We start with an 81-residue minibinder set against the regulatory protein RecX from Bacteroidota. Its first helix lies across a largely helical face of the target and supplies most of the interface, while the end of its third helix adds a smaller patch. Nothing here has been measured experimentally: structures and binding outcomes alike are computed predictions.

The target sequence is: MAGKKIYTIKEGKAKAAKYCALQERSQQQVRDKLYEWGLFGDEVEEVISYLITENFLNEERFAVAYASGHFRMKKWGKIKIKQGLEQKKISSYCIKKGLETIDSSEYFDTLEQLLSKKFSVLKDANLYVRKQKAVKYLLQKGFEADKVWEAMDELSLE

The starting binder is: SLKRDLLEAKAALVNMERLVKATKLLGGSEENKNMVRRLEKAISLVREALANPDDAPMVASALQVGQKTIREVMGEFIAQD

Backbone model:
Amino acid sequence: MAGKKIYTIKEGKAKAAKYCALQERSQQQVRDKLYEWGLFGDEVEEVISYLITENFLNEERFAVAYASGHFRMKKWGKIKIKQGLEQKKISSYCIKKGLETIDSSEYFDTLEQLLSKKFSVLKDANLYVRKQKAVKYLLQKGFEADKVWEAMDELSLE
Amino acid sequence: SLKRDLLEAKAALVNMERLVKATKLLGGSEENKNMVRRLEKAISLVREALANPDDAPMVASALQVGQKTIREVMGEFIAQD
Repeated sequence: MAGKKIYTIKEGKAKAAKYCALQERSQQQVRDKLYEWGLFGDEVEEVISYLITENFLNEERFAVAYASGHFRMKKWGKIKIKQGLEQKKISSYCIKKGLETIDSSEYFDTLEQLLSKKFSVLKDANLYVRKQKAVKYLLQKGFEADKVWEAMDELSLE
Repeated sequence: SLKRDLLEAKAALVNMERLVKATKLLGGSEENKNMVRRLEKAISLVREALANPDDAPMVASALQVGQKTIREVMGEFIAQD
């Protein structure tokens, strides 16, 4: 069929190296691409080992890039970021390292801004209900309940 | 800030080193040799800046060169299809 090509291990290494160099990748993302390119079994493991040894592929760097990107671009809290990294089979050690790169002051400021904005657009007349809905929104974005309530108390919203 | 620039410079260095290795795997065309030469020059500038981490202007300048070089090479990779 036109457009399909089966790659050798050498070609797979070159394509996978390029794939990793353009963006940090998880090991599973690279495995999926190698299968897509027609590599399998021991061929895939050889390419993965090569990429790790040559520093194209690094679980900790992936965790750092993932955490930073999802916090900055999607405004996810650490609980949701952690869950996403767990789904990608990243080790607990590397997840901890990725989450640690998020500046604590910036994290709380973002949480507070999101909470205040959400509260301001809610229309509930009952203050308790309105606060509960705003908190629920932040919890759904993965922010820690104790931090969300701390921010709610500090804002003194009425 | 200098602290943020240092972190970004270290990340740019890793990216450029990976691009050099990836480009060499694709073969020895004159286009690829040119990309490698430009990346290696930028790597040298960033390494020199990281060896002088208190020199904020040097770090910022080297970071700018490194990031520009990364963008150019990545664009050329895409264009080689």

On the first helix, binder Arg18 and Lys21 both rest on target Phe56 and pair with nearby glutamates. On the third, binder Met74 and Phe77 meet target Leu22 and Lys18, respectively. Each round makes substitutions in the best design so far, which we call the template, and is judged against it.

Round one is Lys21→Thr. The lysine forms a salt bridge with target Glu54, hydrogen-bonds to its backbone and lies against Phe56. Against the template, this substitution likely loses on binding, by a wide margin. Threonine keeps only the Phe56 contact. The lost polar links may matter, as may threonine's branching next to the backbone, which helices tend to dislike.

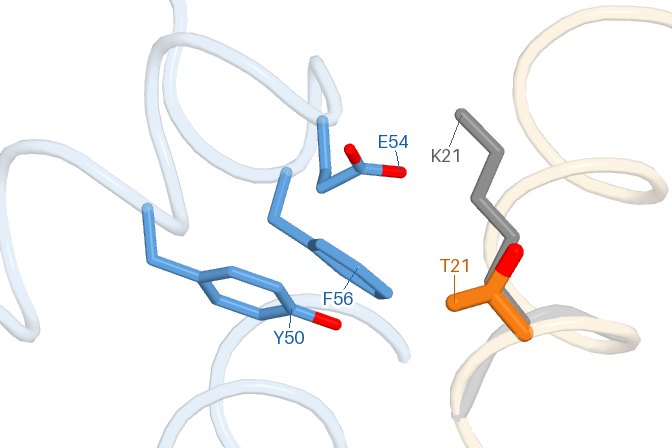
Lys21→Thr, with the old side chain in gray, the new one in orange, and target Tyr50, Glu54 and Phe56 in blue. Here and below, any dashes link polar atoms that lie close in one sampled model; the text counts only contacts that most of the models share.

Round two is Val14→Pro, at a first-helix valine that touches target Arg61. The prediction: essentially no change in binding. Proline makes no steady contact, and binder Arg18 loses its backbone hydrogen bonds to the target and its packing on target Ala21. A new hydrogen bond from binder Gln80 to target Lys18 may compensate. As with any tie, the template stays.

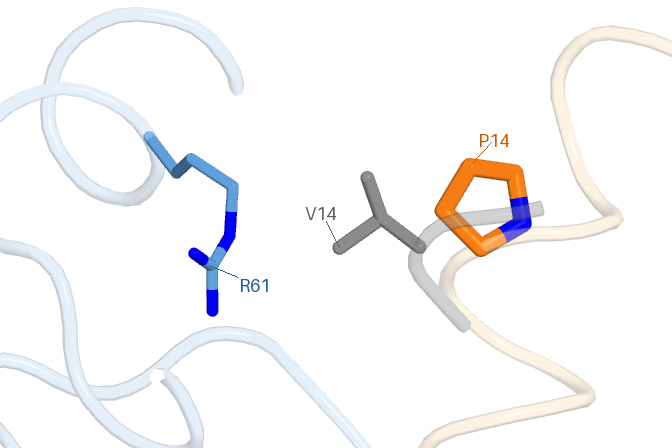
Val14→Pro beside target Arg61.

Round three is Arg18→Phe. The arginine hydrogen-bonds to the backbones of target Cys20 and Phe56, packs against Ala21 and Phe56, and pairs with Glu24, although it sits near the like charge of Arg61. Computed for this substitution is much weaker binding. The binder can no longer be placed reliably, so we can only suspect that a rigid ring fits this site poorly.

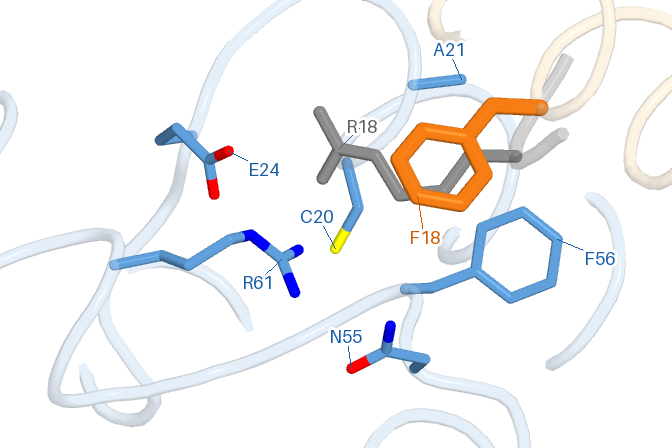
Arg18→Phe among target Cys20, Ala21, Glu24, Phe56 and Arg61.

Round four combines Val14→Gln, Arg18→Leu and Leu25→Asp. We have met the first two positions; Leu25, farther along the helix, rests on target Ala14 and Tyr50. This variant is predicted to bind far less tightly than the template. Its position on the target is uncertain. A carboxylate on a nonpolar patch could be costly, but we cannot separate the three effects.

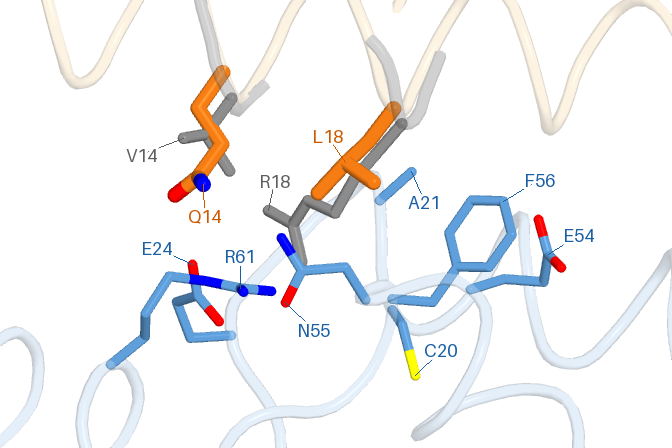
Arg18→Leu and Val14→Gln near target Ala21, Glu24, Phe56 and Arg61.

Round five pairs Ala22→Met with Phe77→Val. The alanine touches target Ala17, while the phenylalanine lies on target Lys18 and hydrogen-bonds to it through its own backbone. Against the target, the pair makes for a roughly unchanged binder in the model. Methionine reaches target Lys18, Ala21 and Phe56, and binder Arg18 picks up target Asn55. Valine keeps the packing without the hydrogen bond, while binder Leu19 and Leu25 lose target Ala21 and Tyr50, respectively. Gains and losses plausibly cancel.

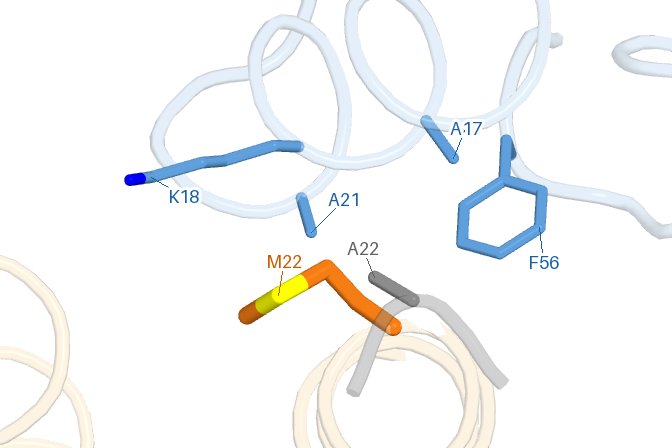
Ala22→Met with target Ala17, Lys18, Ala21 and Phe56.

Round six is Lys21→Val, again replacing the partner of target Glu54 and Phe56. With valine introduced, predicted affinity falls sharply. Only the Phe56 contact survives. Valine is shaped like threonine, so the same two explanations apply: lost polar links and a branched residue within a helix.

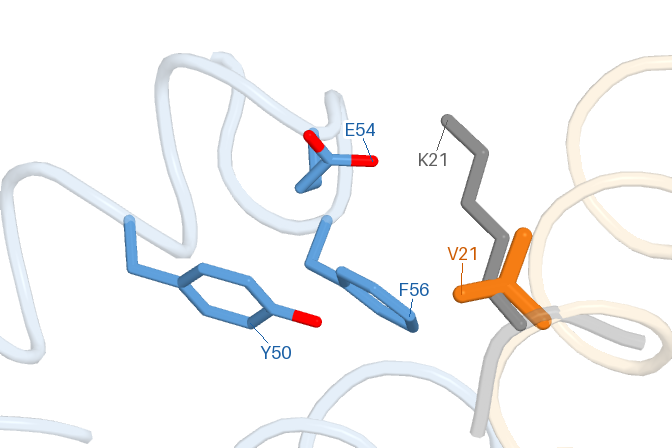
Lys21→Val beside target Tyr50, Glu54 and Phe56.

Round seven is Phe77→Leu, at the third-helix ring that lies on target Lys18. Against the template, leucine likely wins on binding. It keeps the backbone hydrogen bond to Lys18 and shifts its packing to target Leu22, which binder Ile78 now touches too. A small aliphatic cluster around that leucine may explain the gain. We carry Leu77 forward.

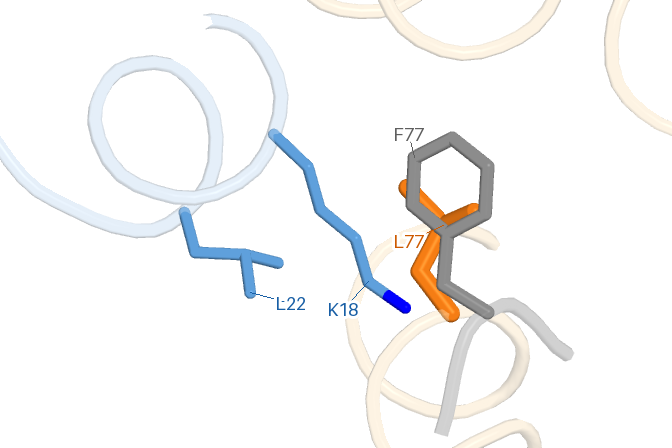
Phe77→Leu with target Lys18 and Leu22.

Round eight is Arg18→Ile. In this template the arginine has its earlier contacts and also touches target Asn55. The computed verdict: no real change in binding. Isoleucine gives up the hydrogen bonds and salt bridge but still covers target Ala21 and Phe56. Perhaps that packing is what counts, or relief from repulsion by target Arg61 offsets the loss.

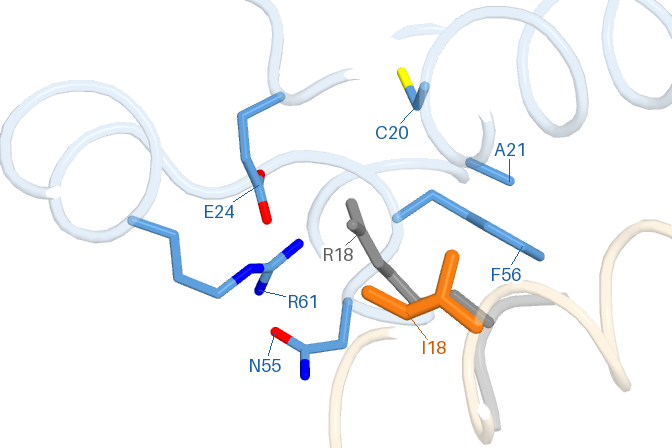
Arg18→Ile among target Ala21, Glu24, Asn55, Phe56 and Arg61.

Round nine brings Val14→Ser, Arg18→Gly and Gly28→Asp. The valine and arginine cover the area around target Arg61 and Phe56; the glycine sits in a loop with no steady partner. The computation gives much weaker binding. Serine and aspartate hold nothing steadily, and Gly18 only grazes target Ala21 and Phe56, although binder Leu77 gains target Lys18. Lost packing and a glycine-loosened helix are plausible causes.

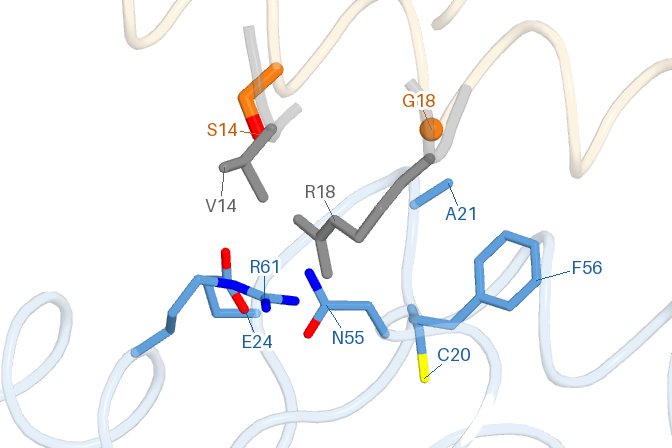
Arg18→Gly and Val14→Ser near target Ala21, Phe56 and Arg61.

Round ten is Leu19→Trp, at a first-helix leucine resting on target Ala21. The variant is expected to bind far less tightly than the template. Tryptophan hydrogen-bonds to the backbone of target Ala21 and touches both it and Leu22, but binder Leu77 loses its hold on Leu22. The large ring may be crowding out the third helix, a reminder that new contacts can carry a price elsewhere.

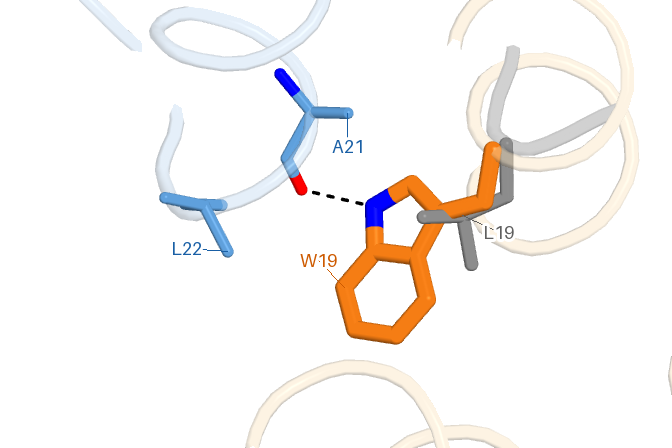
Leu19→Trp beside target Ala21 and Leu22.

Round eleven combines Lys21→Arg, Leu25→Phe and Leu26→Gln. The lysine pairs with target Glu54; both leucines touch target Ala14, the first also reaching Tyr50 and the second Lys18. Together the substitutions make for a much worse predicted binder. Arginine keeps the backbone hydrogen bond and Phe56 contact but loses the salt bridge. Phenylalanine adds target Lys13 and Ala17, and glutamine trades packing on Ala14 for a bond to its backbone. These contacts do not readily explain so large a drop.

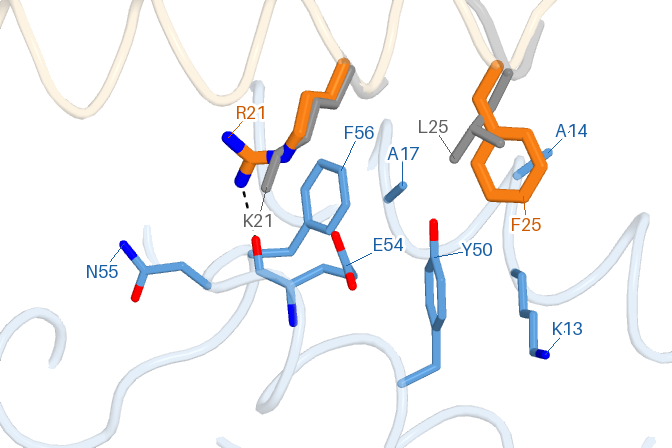
Leu25→Phe and Lys21→Arg with target Lys13, Ala14, Ala17, Tyr50, Glu54 and Phe56.

Round twelve pairs Arg18→Met with Met74→Ser, replacing the arginine that bridges to target Glu24 and the methionine on target Leu22. With both introduced, predicted affinity rises. Met18 lies against target Ala21, Phe56 and Arg61, while Ser74 only brushes Leu22. A flexible, neutral chain may fill the site without repelling Arg61, though neither substitution is tested alone. Both enter the template.

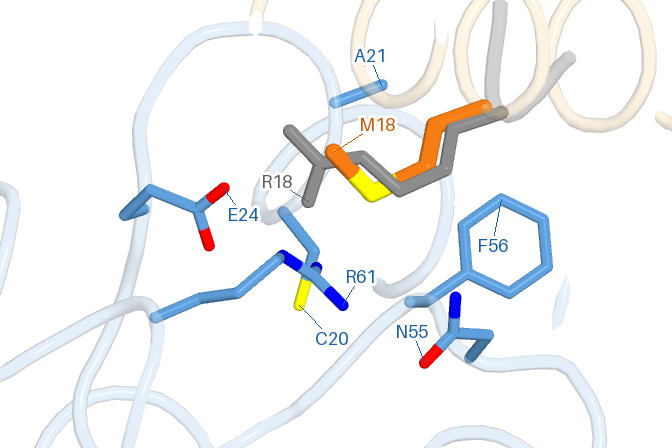
Arg18→Met among target Ala21, Glu24, Phe56 and Arg61.

Round thirteen tries Met18→Tyr, Leu26→Glu and Ser74→Glu, changing those two newcomers and the leucine on target Ala14 and Lys18. Against the template, this set likely loses heavily on binding. No dependable placement emerges. That echoes phenylalanine at binder position 18, although two new charges beside nonpolar target residues could also be responsible.

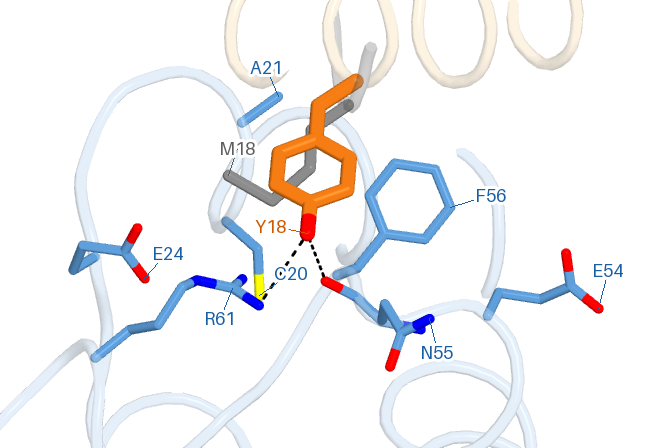
Met18→Tyr near target Ala21, Glu24, Phe56 and Arg61.

Round fourteen is Lys21→Leu, Leu26→Ile and Leu77→Tyr. On the target, the lysine holds Glu54 and Phe56, the first leucine Ala14 and Lys18, and the second Lys18 and Leu22. The prediction: a much worse binder. Leu21 retains only Phe56, Ile26 scarcely reaches Lys18, and Tyr77 touches Lys18 and Leu22 without the backbone hydrogen bond. Losses on both helices probably add up.

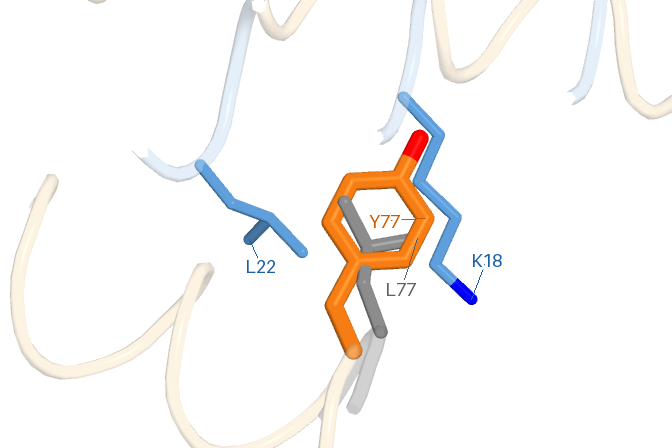
Leu77→Tyr with target Lys18 and Leu22.

Round fifteen introduces Val14→Trp, Ala22→Trp and Ser74→Trp, where small side chains meet target Arg61, Ala17 and, faintly, Leu22. Computed binding is far weaker. The model cannot settle on an arrangement, so we have no contacts to read. Three bulky rings may simply keep the surfaces apart.

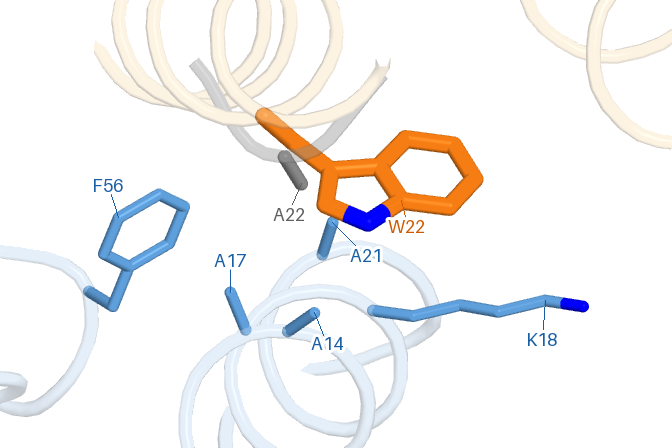
Ala22→Trp among target Ala14, Ala17, Lys18, Ala21 and Phe56.

Round sixteen is Arg4→Asn, near the start of the first helix, where the template's arginine forms a salt bridge with target Glu106. This variant is predicted to bind about as tightly as the template. Asparagine finds no lasting partner, which suggests that the bridge contributes little overall. Arg4 stays.

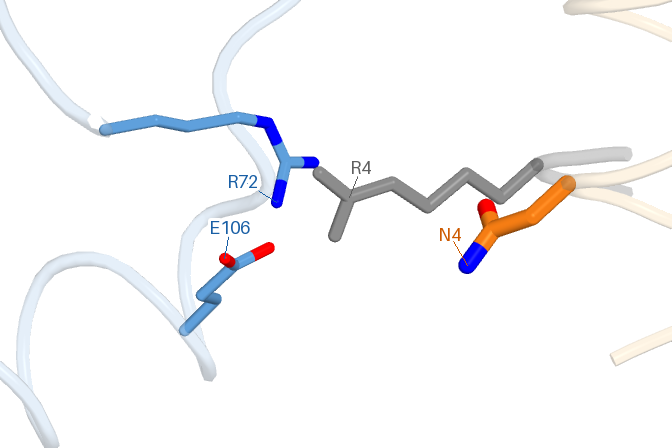
Arg4→Asn beside target Arg72 and Glu106.

Round seventeen combines Glu8→Asp, Asn15→Gln and Lys21→Ala, all on the first helix. The glutamate has no steady contact, the asparagine just grazes target Ala21, and the lysine holds target Glu54 and Phe56. In the model, the trio makes for a better binder. Asp8 forms a salt bridge with target Arg72, which binder Arg4 now also leans on, and Gln15 hydrogen-bonds to the backbones of target Ala21 and Leu22. The new alanine keeps only Phe56, so the Glu54 links are dispensable here. The added polar contacts may compensate, or alanine may suit the helix better than threonine or valine. We keep all three.

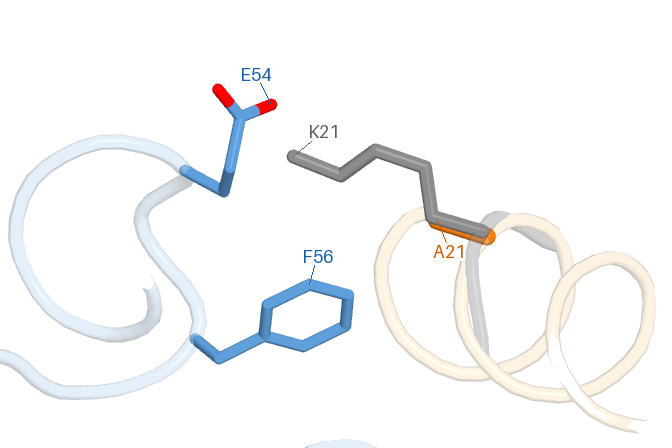
Lys21→Ala with target Glu54 and Phe56.

Round eighteen is Asp81→Glu, at the binder's C-terminus, where aspartate pairs with target Lys18. With glutamate introduced, predicted affinity holds about steady. The salt bridge disappears, as does the contact between binder Leu77 and target Leu22. Neither seems essential, which tempers our explanation for round seven. Asp81 stays.

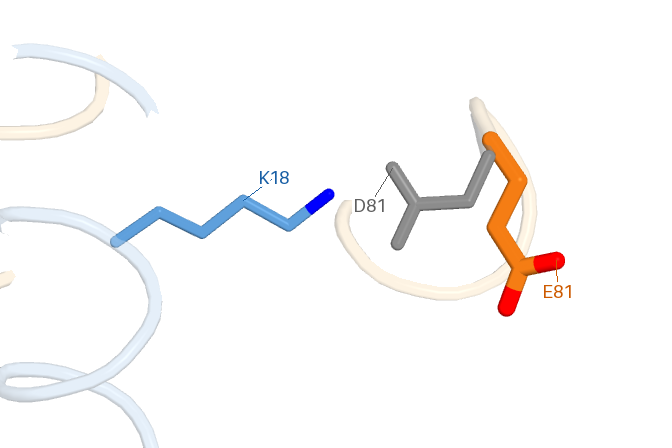
Asp81→Glu beside target Lys18.

Round nineteen pairs Gln15→His with Ser74→Lys. The glutamine bonds to the backbones of target Ala21 and Leu22, and the serine lightly touches Leu22. Against the template, the pair likely loses on binding. Histidine keeps only the bond to Ala21. Lysine packs against Leu22 and bonds to its backbone, and binder Leu25 gains target Phe56. These additions may not make up for glutamine's double grip, though either substitution could be at fault.

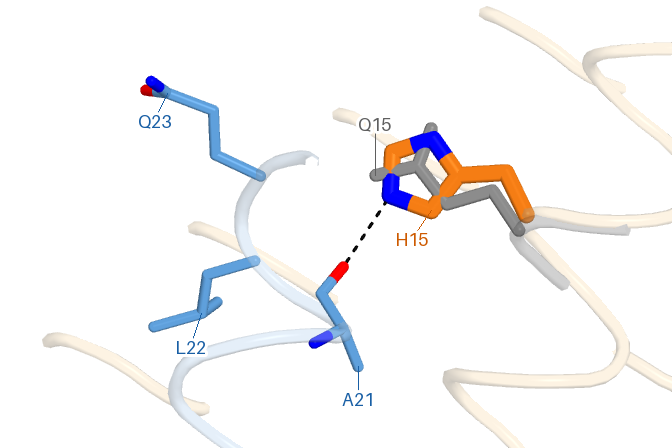
Gln15→His with target Ala21, Leu22 and Gln23.

The best design overall is therefore the template from round seventeen, carrying Glu8→Asp, Asn15→Gln, Arg18→Met, Lys21→Ala, Met74→Ser and Phe77→Leu. It is predicted to bind far better than the start, with a confidently modelled interface.

Its sequence is: SLKRDLLDAKAALVQMEMLVAATKLLGGSEENKNMVRRLEKAISLVREALANPDDAPMVASALQVGQKTIREVSGELIAQD

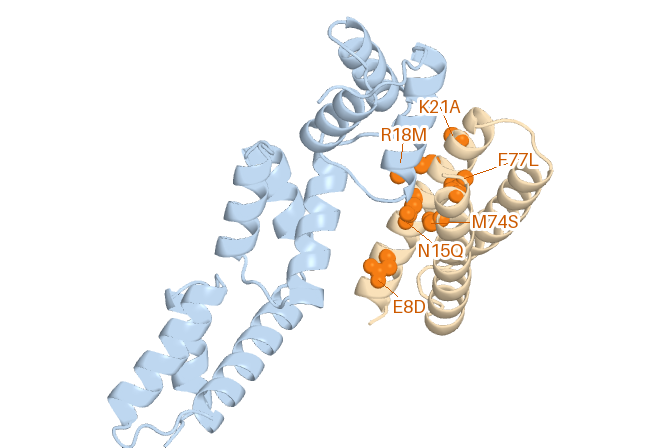
The whole final complex, with the target in pale blue, the binder in pale orange and side chains that differ from the start as orange spheres.

So what does this target want? The predictions favor a first helix with modestly sized nonpolar side chains: Met18 against target Ala21, Phe56 and Arg61, Leu19 on target Ala21, Ala22 on target Ala17, and Leu25 and Leu26 over target Ala14. Beside that patch they favor Gln15 reaching the target backbone and Asp8 facing target Arg72, judged only together with alanine at binder position 21. On the third helix they favor leucine at 77, near target Lys18 and Leu22, the one gain traced to a single substitution. The salt bridges from binder Arg4 and Asp81 appear optional.

The predictions argue against aromatic rings at binder position 18, tryptophan at 19, and threonine or valine as a lone replacement for Lys21. Less directly, since the evidence comes from combined substitutions, they also disfavor glycine at 18, acidic residues at 25 or 26, and several tryptophans crowded into the interface.